Scientist: The target is the bacteriophage SPP1 head-tail adaptor, from an uncultured Caudovirales phage.

Target sequence: MAGCGFWREVFTVQTSTQTVDALGQADLSWLTVGTVRGMIKPTQREVVDDLGVSIRTDLDIETAWSPIINARSRLILDGTTYNVSSVVDPDSGRKKRLRVIATEVTQ

Starting minibinder: PSKYDILARLIELIIDSGDEELLQRFAAAAMEAVAGDDEEFFRELNEAYAEFERTGDIKKARNRISRIIDRFRKKHQ

Predicted starting complex, target first:
């Protein structure tokens, strides 16, 4: 069993929804669909250039397995939004945990 | 396809329908059903999705999914 005692954070899970506005254009919005326990794993992925700091915000997030997390998701923790780029079941589809690669939104 | 694959398909169906209330209700029930391994819930969802594939009737599918959620909630009162 994945180490559930290490999943101390509670992420809000949002999914994108698509509606058609009055002009007939697709409009993307975000709907909160639930929460999941997880942790941001220690990262070795920060990149700092020779002249200063260039911060890569790609994050490796481990969560409990959940049916509501997918590539359309974003996660929110402490007001920071993480756009999900990939979701992998690292235990060969055994539904124990998910590995989520996400990018911190700084806008 | 696994019983968990049907959850992804139904989430996409509900998202495409624009029914945000049903999506939130479905997401909550799905998380609980996965945790409790409620096989009846998954069987009912498979049947509902199979009917949708045959008919294309999104309104009927939404109503059927809603009833499945309601029965699941009553069972776990």
């Amino acid at each position: 069993m994945a180490g559930c005692g290490f999943w101390r954070e509670v992420f809000t899970v949002q999914t994108s929804t698509q509606t058609v506005d009055a002009l007939g254009q697709a409009d993307l919005s975000w709907l909160t669909v639930g929460t999941v326990r997880g942790m941001i794993k220690p990262t070795q992925r920060e990149v700092v250039d020779d002249l200063g700091v260039s911060i890569r915000t790609d994050l490796d997030i481990e969560t409990a397995w959940s049916p509501i997390i997918n590539a359309r998701s974003r996660l929110i923790l402490d007001g920071t939004t993480y756009n999900v780029s990939s979701v992998v079941d690292p235990d060969s589809g055994r539904k124990k945990r998910l590995r989520v690669i996400a990018t911190e939104v700084t806008q | 396809p696994s019983k968990y694959d049907i959850l992804a398909r139904l989430i996409e169906l509900i998202i495409d329908s624009g029914d945000e209330e049903l999506l939130q209700r479905f997401a909550a029930a799905a998380m609980e059903a996965v945790a409790g391994d409620d096989e009846e819930f998954f069987r009912e969802l498979n049947e509902a999705y199979a009917e949708f594939e045959r008919t294309g009737d999104i309104k009927k599918a939404r109503n059927r999914i809603s009833r499945i959620i309601d029965r699941f909630r009553k069972k776990h009162q």

Colleague: The structures and binding effects here, however plausible, are computed rather than measured.

Scientist: For the first round, choose one label for A8S+E32A+K74A: beneficial, detrimental or neutral.

Colleague: Beneficial, by prediction, so this becomes the reference, the design to beat. The new serine just grazes target P67, while binder positions 32 and 74 have no lasting target contact before or after. The contacts don't explain the gain.

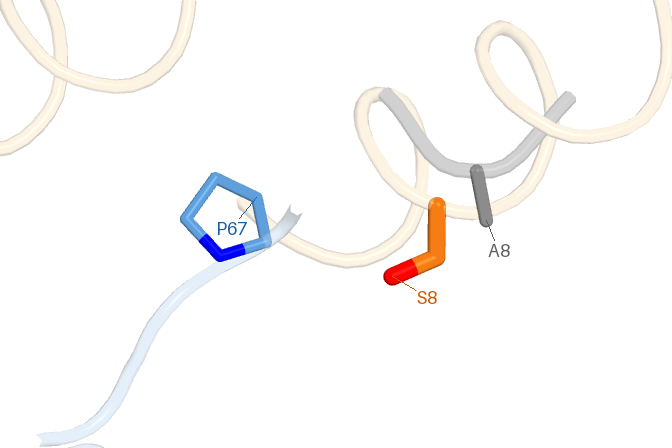
A8S beside target P67, with the old side chain gray, the new one orange and the target blue. Each close-up shows one of several predicted models, with close polar atoms joined by dashes; the text goes by what most predictions agree on, which may be fewer bonds.

Scientist: Does E20D+Q24N favour binding or disfavour it?

Colleague: It strongly disfavours predicted binding, and the reference stays. In binder helix 2, E20 hydrogen-bonds to target T17, Q24 to the backbone of target T32, and both lean on target L31. The variant has no reliable binding position. Each mutation removes one methylene, so the polar groups may fall short of their partners.

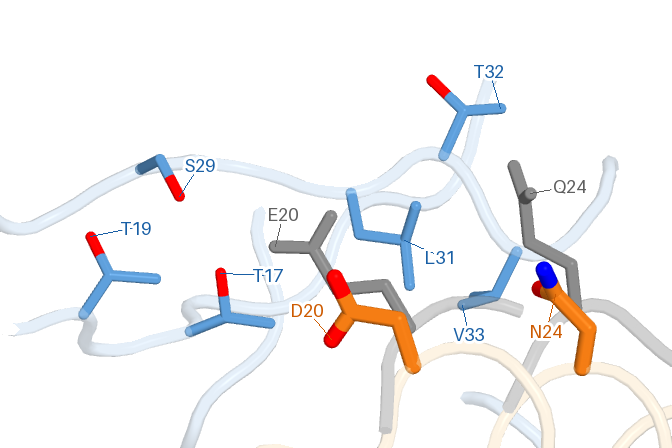
E20D+Q24N with target T17, L31 and T32.

Scientist: Rate Q24V+A27W as a modification.

Colleague: Very harmful, the predictions say, so it is dropped. The binder can't be placed with confidence. Valine cannot supply glutamine's hydrogen bond to target T32, and tryptophan may be too large where alanine sits against target V33. Either could be responsible.

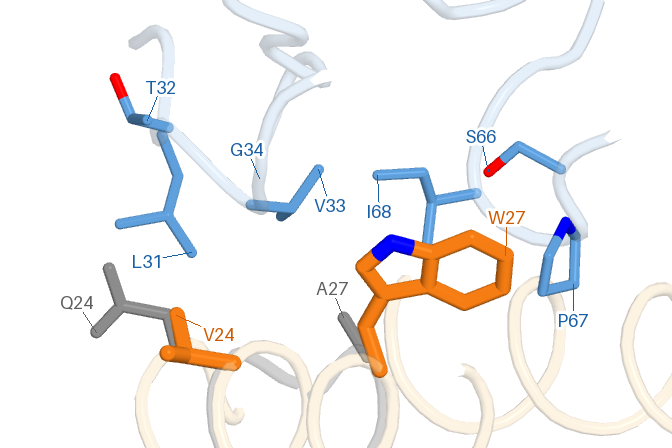
Q24V+A27W laid onto the reference pose, near target L31, T32 and V33.

Scientist: How's binding affected by I11Y+E20Q?

Colleague: Very positively in the model, making this the reference. In binder helix 1, I11 rests on target P67 and I68; tyrosine keeps the I68 contact and adds a hydrogen bond to that residue's backbone. Binder Q20 sheds a charge while still bonding to target T17 and touching L31. Binder A30 also comes against target P67. The extra hydrogen bond plausibly helps, but the two mutations can't be separated.

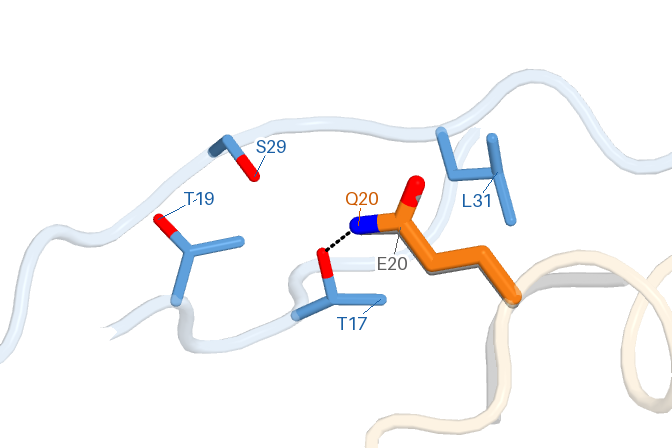
E20Q with target T17, T19, S29 and L31.

Scientist: Describe the change in predicted affinity from M31Y.

Colleague: Predicted affinity falls sharply, so methionine stays. Binder M31, in helix 2, nestles against target P67 and I68, whereas tyrosine yields no dependable pose. A broad, rigid ring probably can't fit where the flexible chain does.

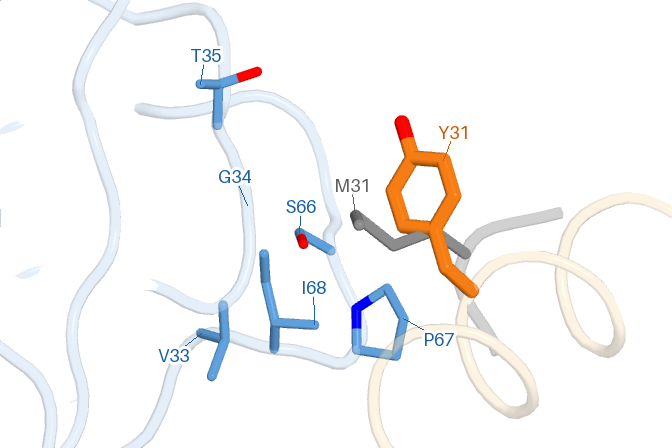
M31Y with target T35, S66, P67 and I68.

Scientist: Does A30L sacrifice binding strength?

Colleague: No, predicted strength is about the same, and the reference is unchanged. Alanine and leucine at this helix 2 position both touch target P67, so the added bulk finds no new partner.

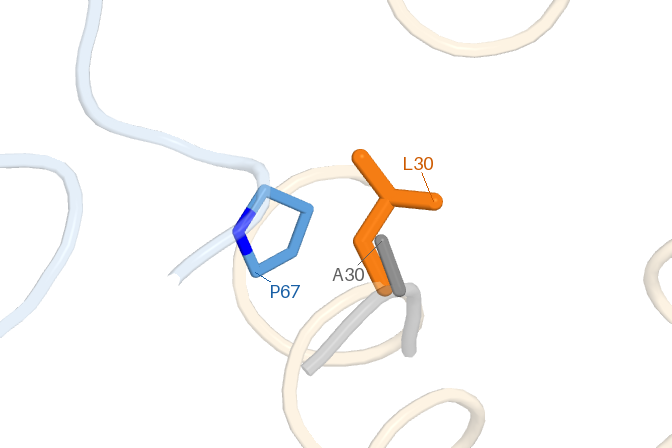
A30L beside target P67.

Scientist: Which label suits M31I: beneficial, detrimental or neutral?

Colleague: Neutral, as computed, and it isn't carried forward. Isoleucine meets target P67 and I68 as methionine does, suggesting that a similarly sized nonpolar side chain can do the same job.

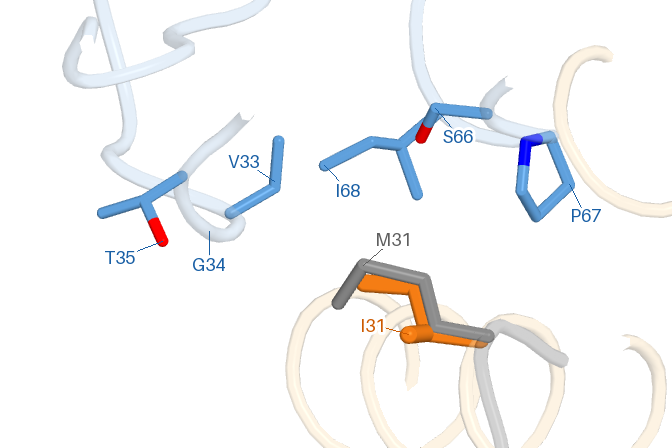
M31I with target S66, P67 and I68.

Scientist: Does Y4F+D16N+V34A favour binding or disfavour it?

Colleague: It heavily disfavours modelled binding and is discarded. In the reference, binder loop residue Y4 lies against target W65 and K95, binder D16 forms a salt bridge with target R72, and binder V34 covers target W65 and P67. The variant has no trustworthy pose. It loses a hydroxyl, a charge and some nonpolar surface at once, so the cause is unresolved.

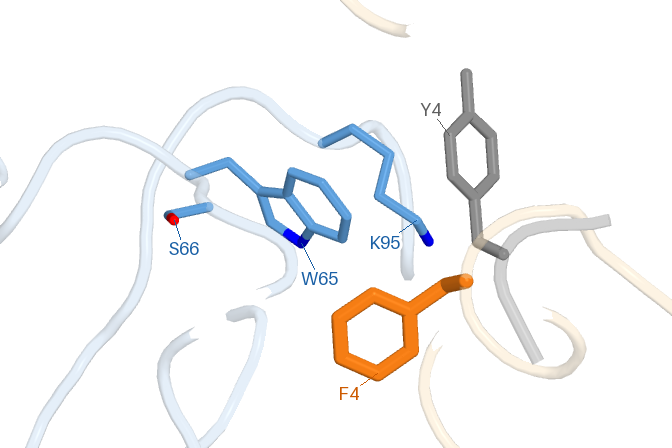
Y4F laid onto the reference pose, near target W65, S66 and K95.

Scientist: How would you rate Y11F+Q24Y+A27I?

Colleague: Very harmful, going by the predictions, so the reference stands. No convincing complex emerges. Phenylalanine lacks the hydroxyl for bonding to target I68, tyrosine replaces the amide that reaches target T32, and isoleucine may crowd target V33. Any of these could contribute.

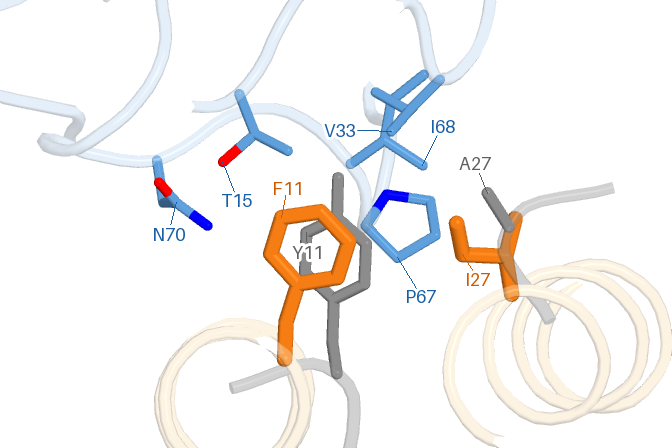
Y11F+A27I with target T15, V33, P67 and I68.

Scientist: How does V34Q+A35E affect binding?

Colleague: Very negatively, by prediction, and neither mutation is kept. At binder position 34 in helix 2, glutamine still touches target W65 and gains a hydrogen bond to its backbone, but loses valine's contact with target P67. Binder position 35, previously out of contact, now brushes target M1. Perhaps the new bond doesn't repay the cost of stripping water from a polar group.

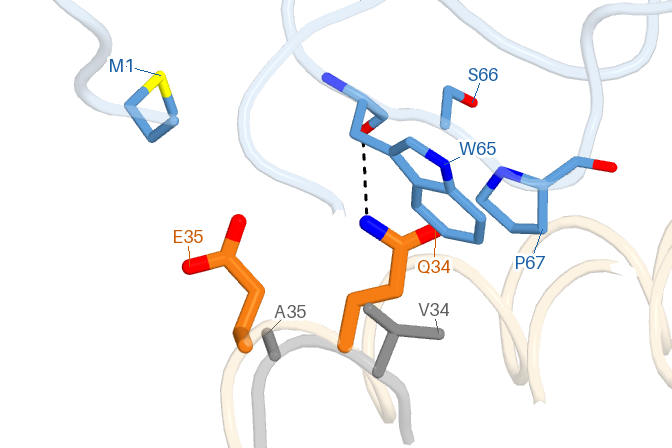
V34Q+A35E with target M1, W65 and P67.

Scientist: What happens to predicted affinity with N46E?

Colleague: Predicted affinity rises, and this becomes the reference. Position 46, in binder helix 3, has no persistent target contact as either residue, so the contacts offer no explanation.

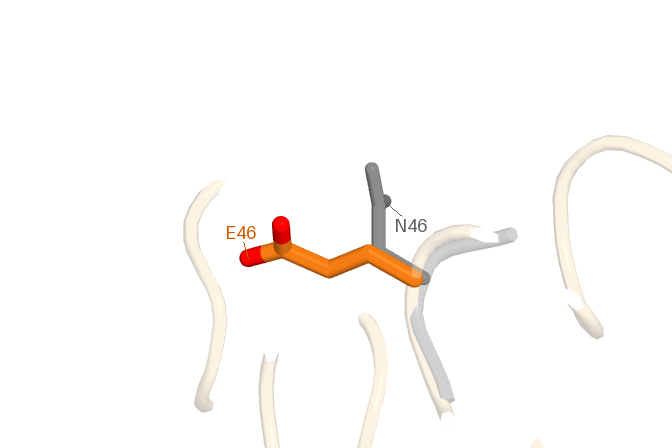
N46E, with no target residue near enough to draw.

Scientist: Does E12Y+Q20L sacrifice binding strength?

Colleague: Yes, a great deal of predicted strength, so the pair is set aside. Binder E12, in helix 1, only skims target N70 and R72, and tyrosine engages them more fully. Binder L20 touches target T17 and L31 but cannot make glutamine's hydrogen bond to T17. Losing that bond, or adding the ring, may cost more than the extra contact gives.

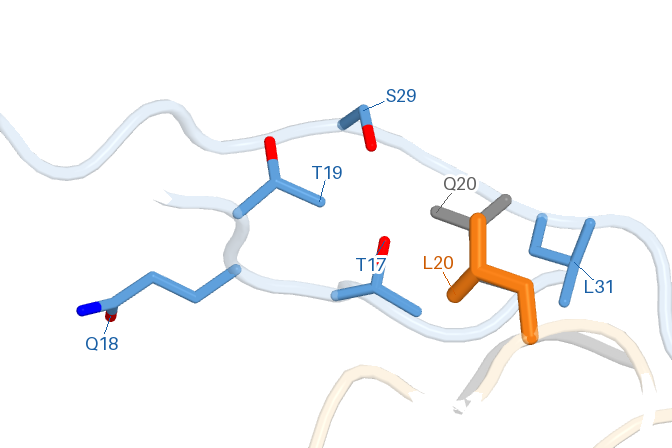
Q20L with target T17, S29 and L31.

Scientist: Is M31N beneficial, detrimental or neutral?

Colleague: Detrimental in the model, so the reference keeps M31. Asparagine hydrogen-bonds to target S66 and the backbone of T35, but gives up the packing against target P67 and I68. Binder A30 also parts from P67. The new bonds apparently don't make up for those losses.

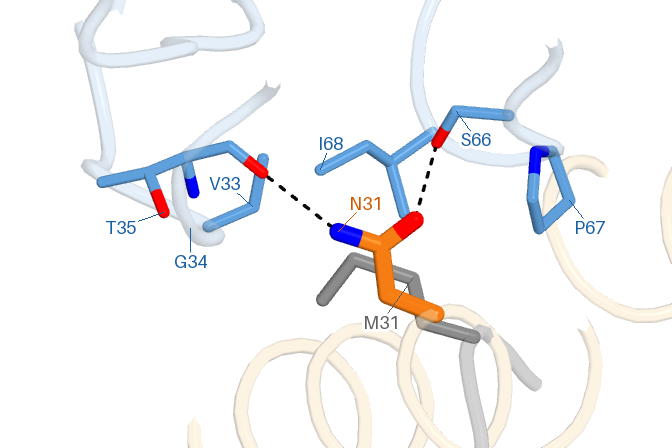
M31N with target T35, S66, P67 and I68.

Scientist: Does M31Q+F42E favour binding or disfavour it?

Colleague: It favours predicted binding and gives us a new reference. Glutamine makes the same bonds as asparagine and, being one methylene longer, also keeps contact with target I68. In binder helix 3, F42 has no regular partner, whereas E42 forms a salt bridge with target K95. Elsewhere, binder P1 settles onto target W65, S66 and V87, binder Y4 leaves target W65 and K95, and binder L23 leaves target L31. Both mutations look useful, but neither is tested alone.

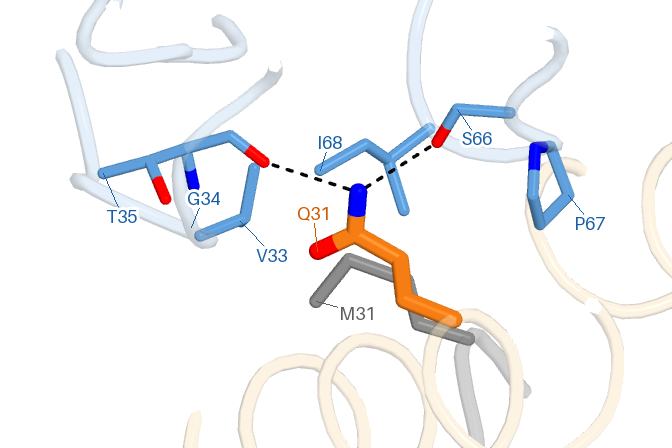
M31Q with target T35, S66 and I68.

Scientist: Rate E12T for me.

Colleague: Neutral, most likely, as predicted binding hardly moves, and E12 stays. The binder's glutamate now just grazes target N70, and threonine grazes target N70 and R72. Such marginal contacts probably contribute little.

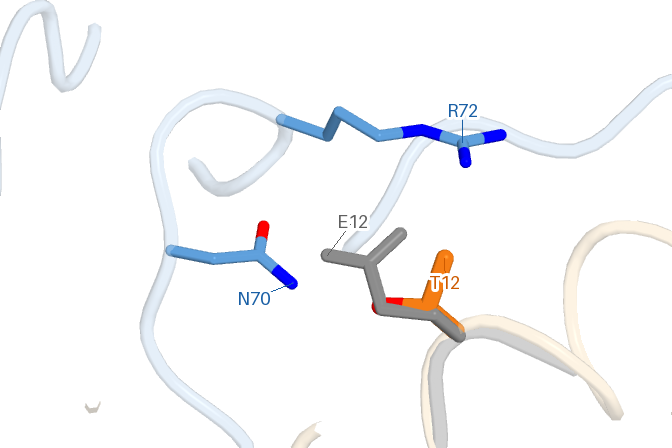
E12T beside target N70 and R72.

Scientist: How's binding affected by L7I+V34I+E42R?

Colleague: Negatively, as computed, so the reference holds. Binder I7 touches target P67 as leucine does, and binder I34 adds P67 to valine's contact with target W65. Binder R42 loses the salt bridge to target K95, which is also positive. Binder P1 lets go of target W65, S66 and V87, though binder L23 regains target L31. The charge reversal is a plausible cause, but it isn't isolated.

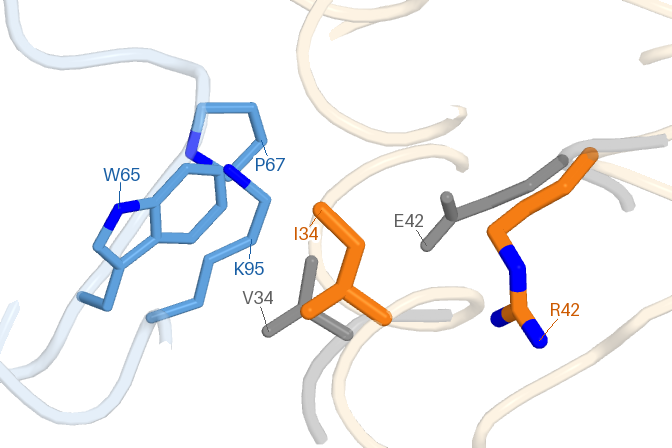
V34I+E42R with target W65, P67 and K95.

Scientist: Describe how predicted affinity changes with Y11H+I15A+Q31L.

Colleague: Predicted affinity falls steeply, and none of these is kept. Binder H11 touches target T15 and I68 and bonds to N70, but loses tyrosine's bond to the I68 backbone. At binder position 15, alanine trades isoleucine's packing on target T15 for glancing contacts. Binder L31 rests on target P67 and I68 without glutamine's bonds to T35 and S66. Gains elsewhere, including a bond from binder Q20 to target S29, seem insufficient to compensate.

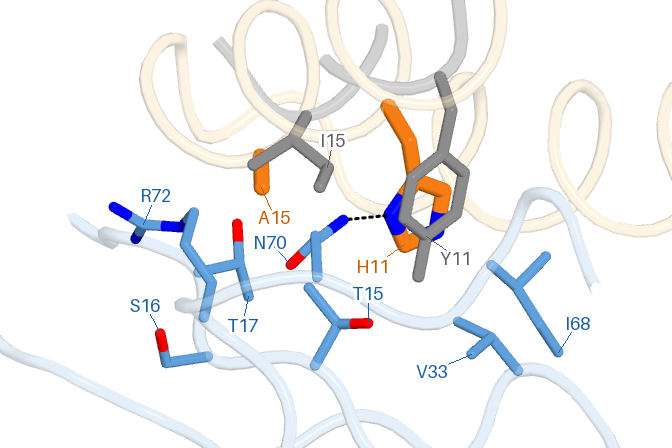
Y11H+I15A with target T15, I68 and N70.

Scientist: Does A27P sacrifice binding strength?

Colleague: Yes, predicted strength drops severely, so alanine stays. Binder A27 sits against target V33, and with proline the complex has no credible arrangement. Proline lacks the backbone NH that a helix uses for hydrogen bonding, so it probably distorts helix 2.

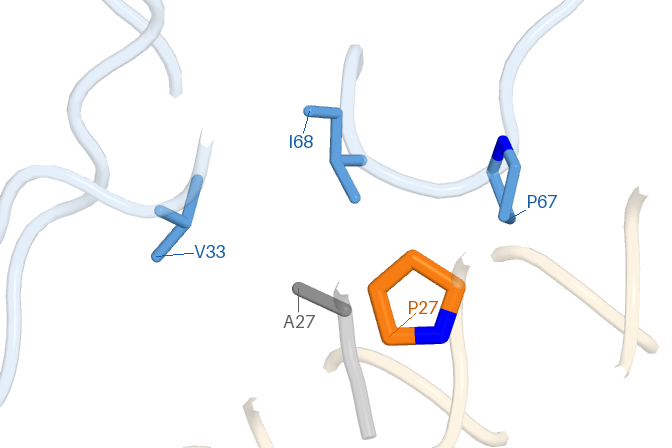
A27P with target V33, P67 and I68.

Scientist: Which design comes out best overall?

Colleague: The reference from round 14, carrying A8S+I11Y+E20Q+M31Q+E32A+F42E+N46E+K74A. It is predicted to bind far better than the start, with a confidently modelled interface.

Final sequence: PSKYDILSRLYELIIDSGDQELLQRFAAAAQAAVAGDDEEFERELEEAYAEFERTGDIKKARNRISRIIDRFRAKHQ

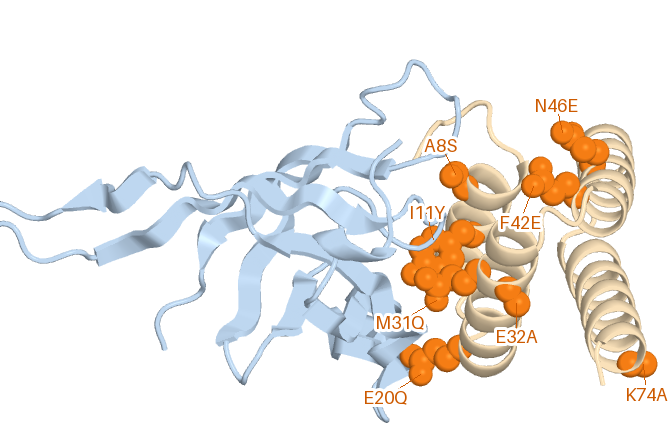
The whole final complex, with the target pale blue, the binder pale orange and side chains that differ from the start as orange spheres.

Scientist: So what does this target want from a binder?

Colleague: The predictions favour close packing on the target's W65 to I68 loop and on its strand residues T15, L31 and V33. The binder supplies nonpolar side chains at P1, L7, I15, L23 and V34, with a small alanine at 27.

They also favour hydrogen-bonding side chains with enough reach to pack as well: binder Y11 to the target I68 backbone, Q20 to target T17, Q24 to the target T32 backbone, and Q31 to target T35 and S66. Methionine or isoleucine also serves at 31. Acidic residues complement the target's positive charges, with binder D16 facing target R72, and binder D5 and E42 facing target K95.

The clearest things to avoid in the binder are proline at 27 and tyrosine or asparagine at 31. From combined mutations, and so less certainly, the predictions also discourage shortening 20 and 24 or making them nonpolar, bulk at 27, a tiny or polar residue at 34, and positive charge at 42. An added hydrogen bond looks most promising when the packing beside it survives.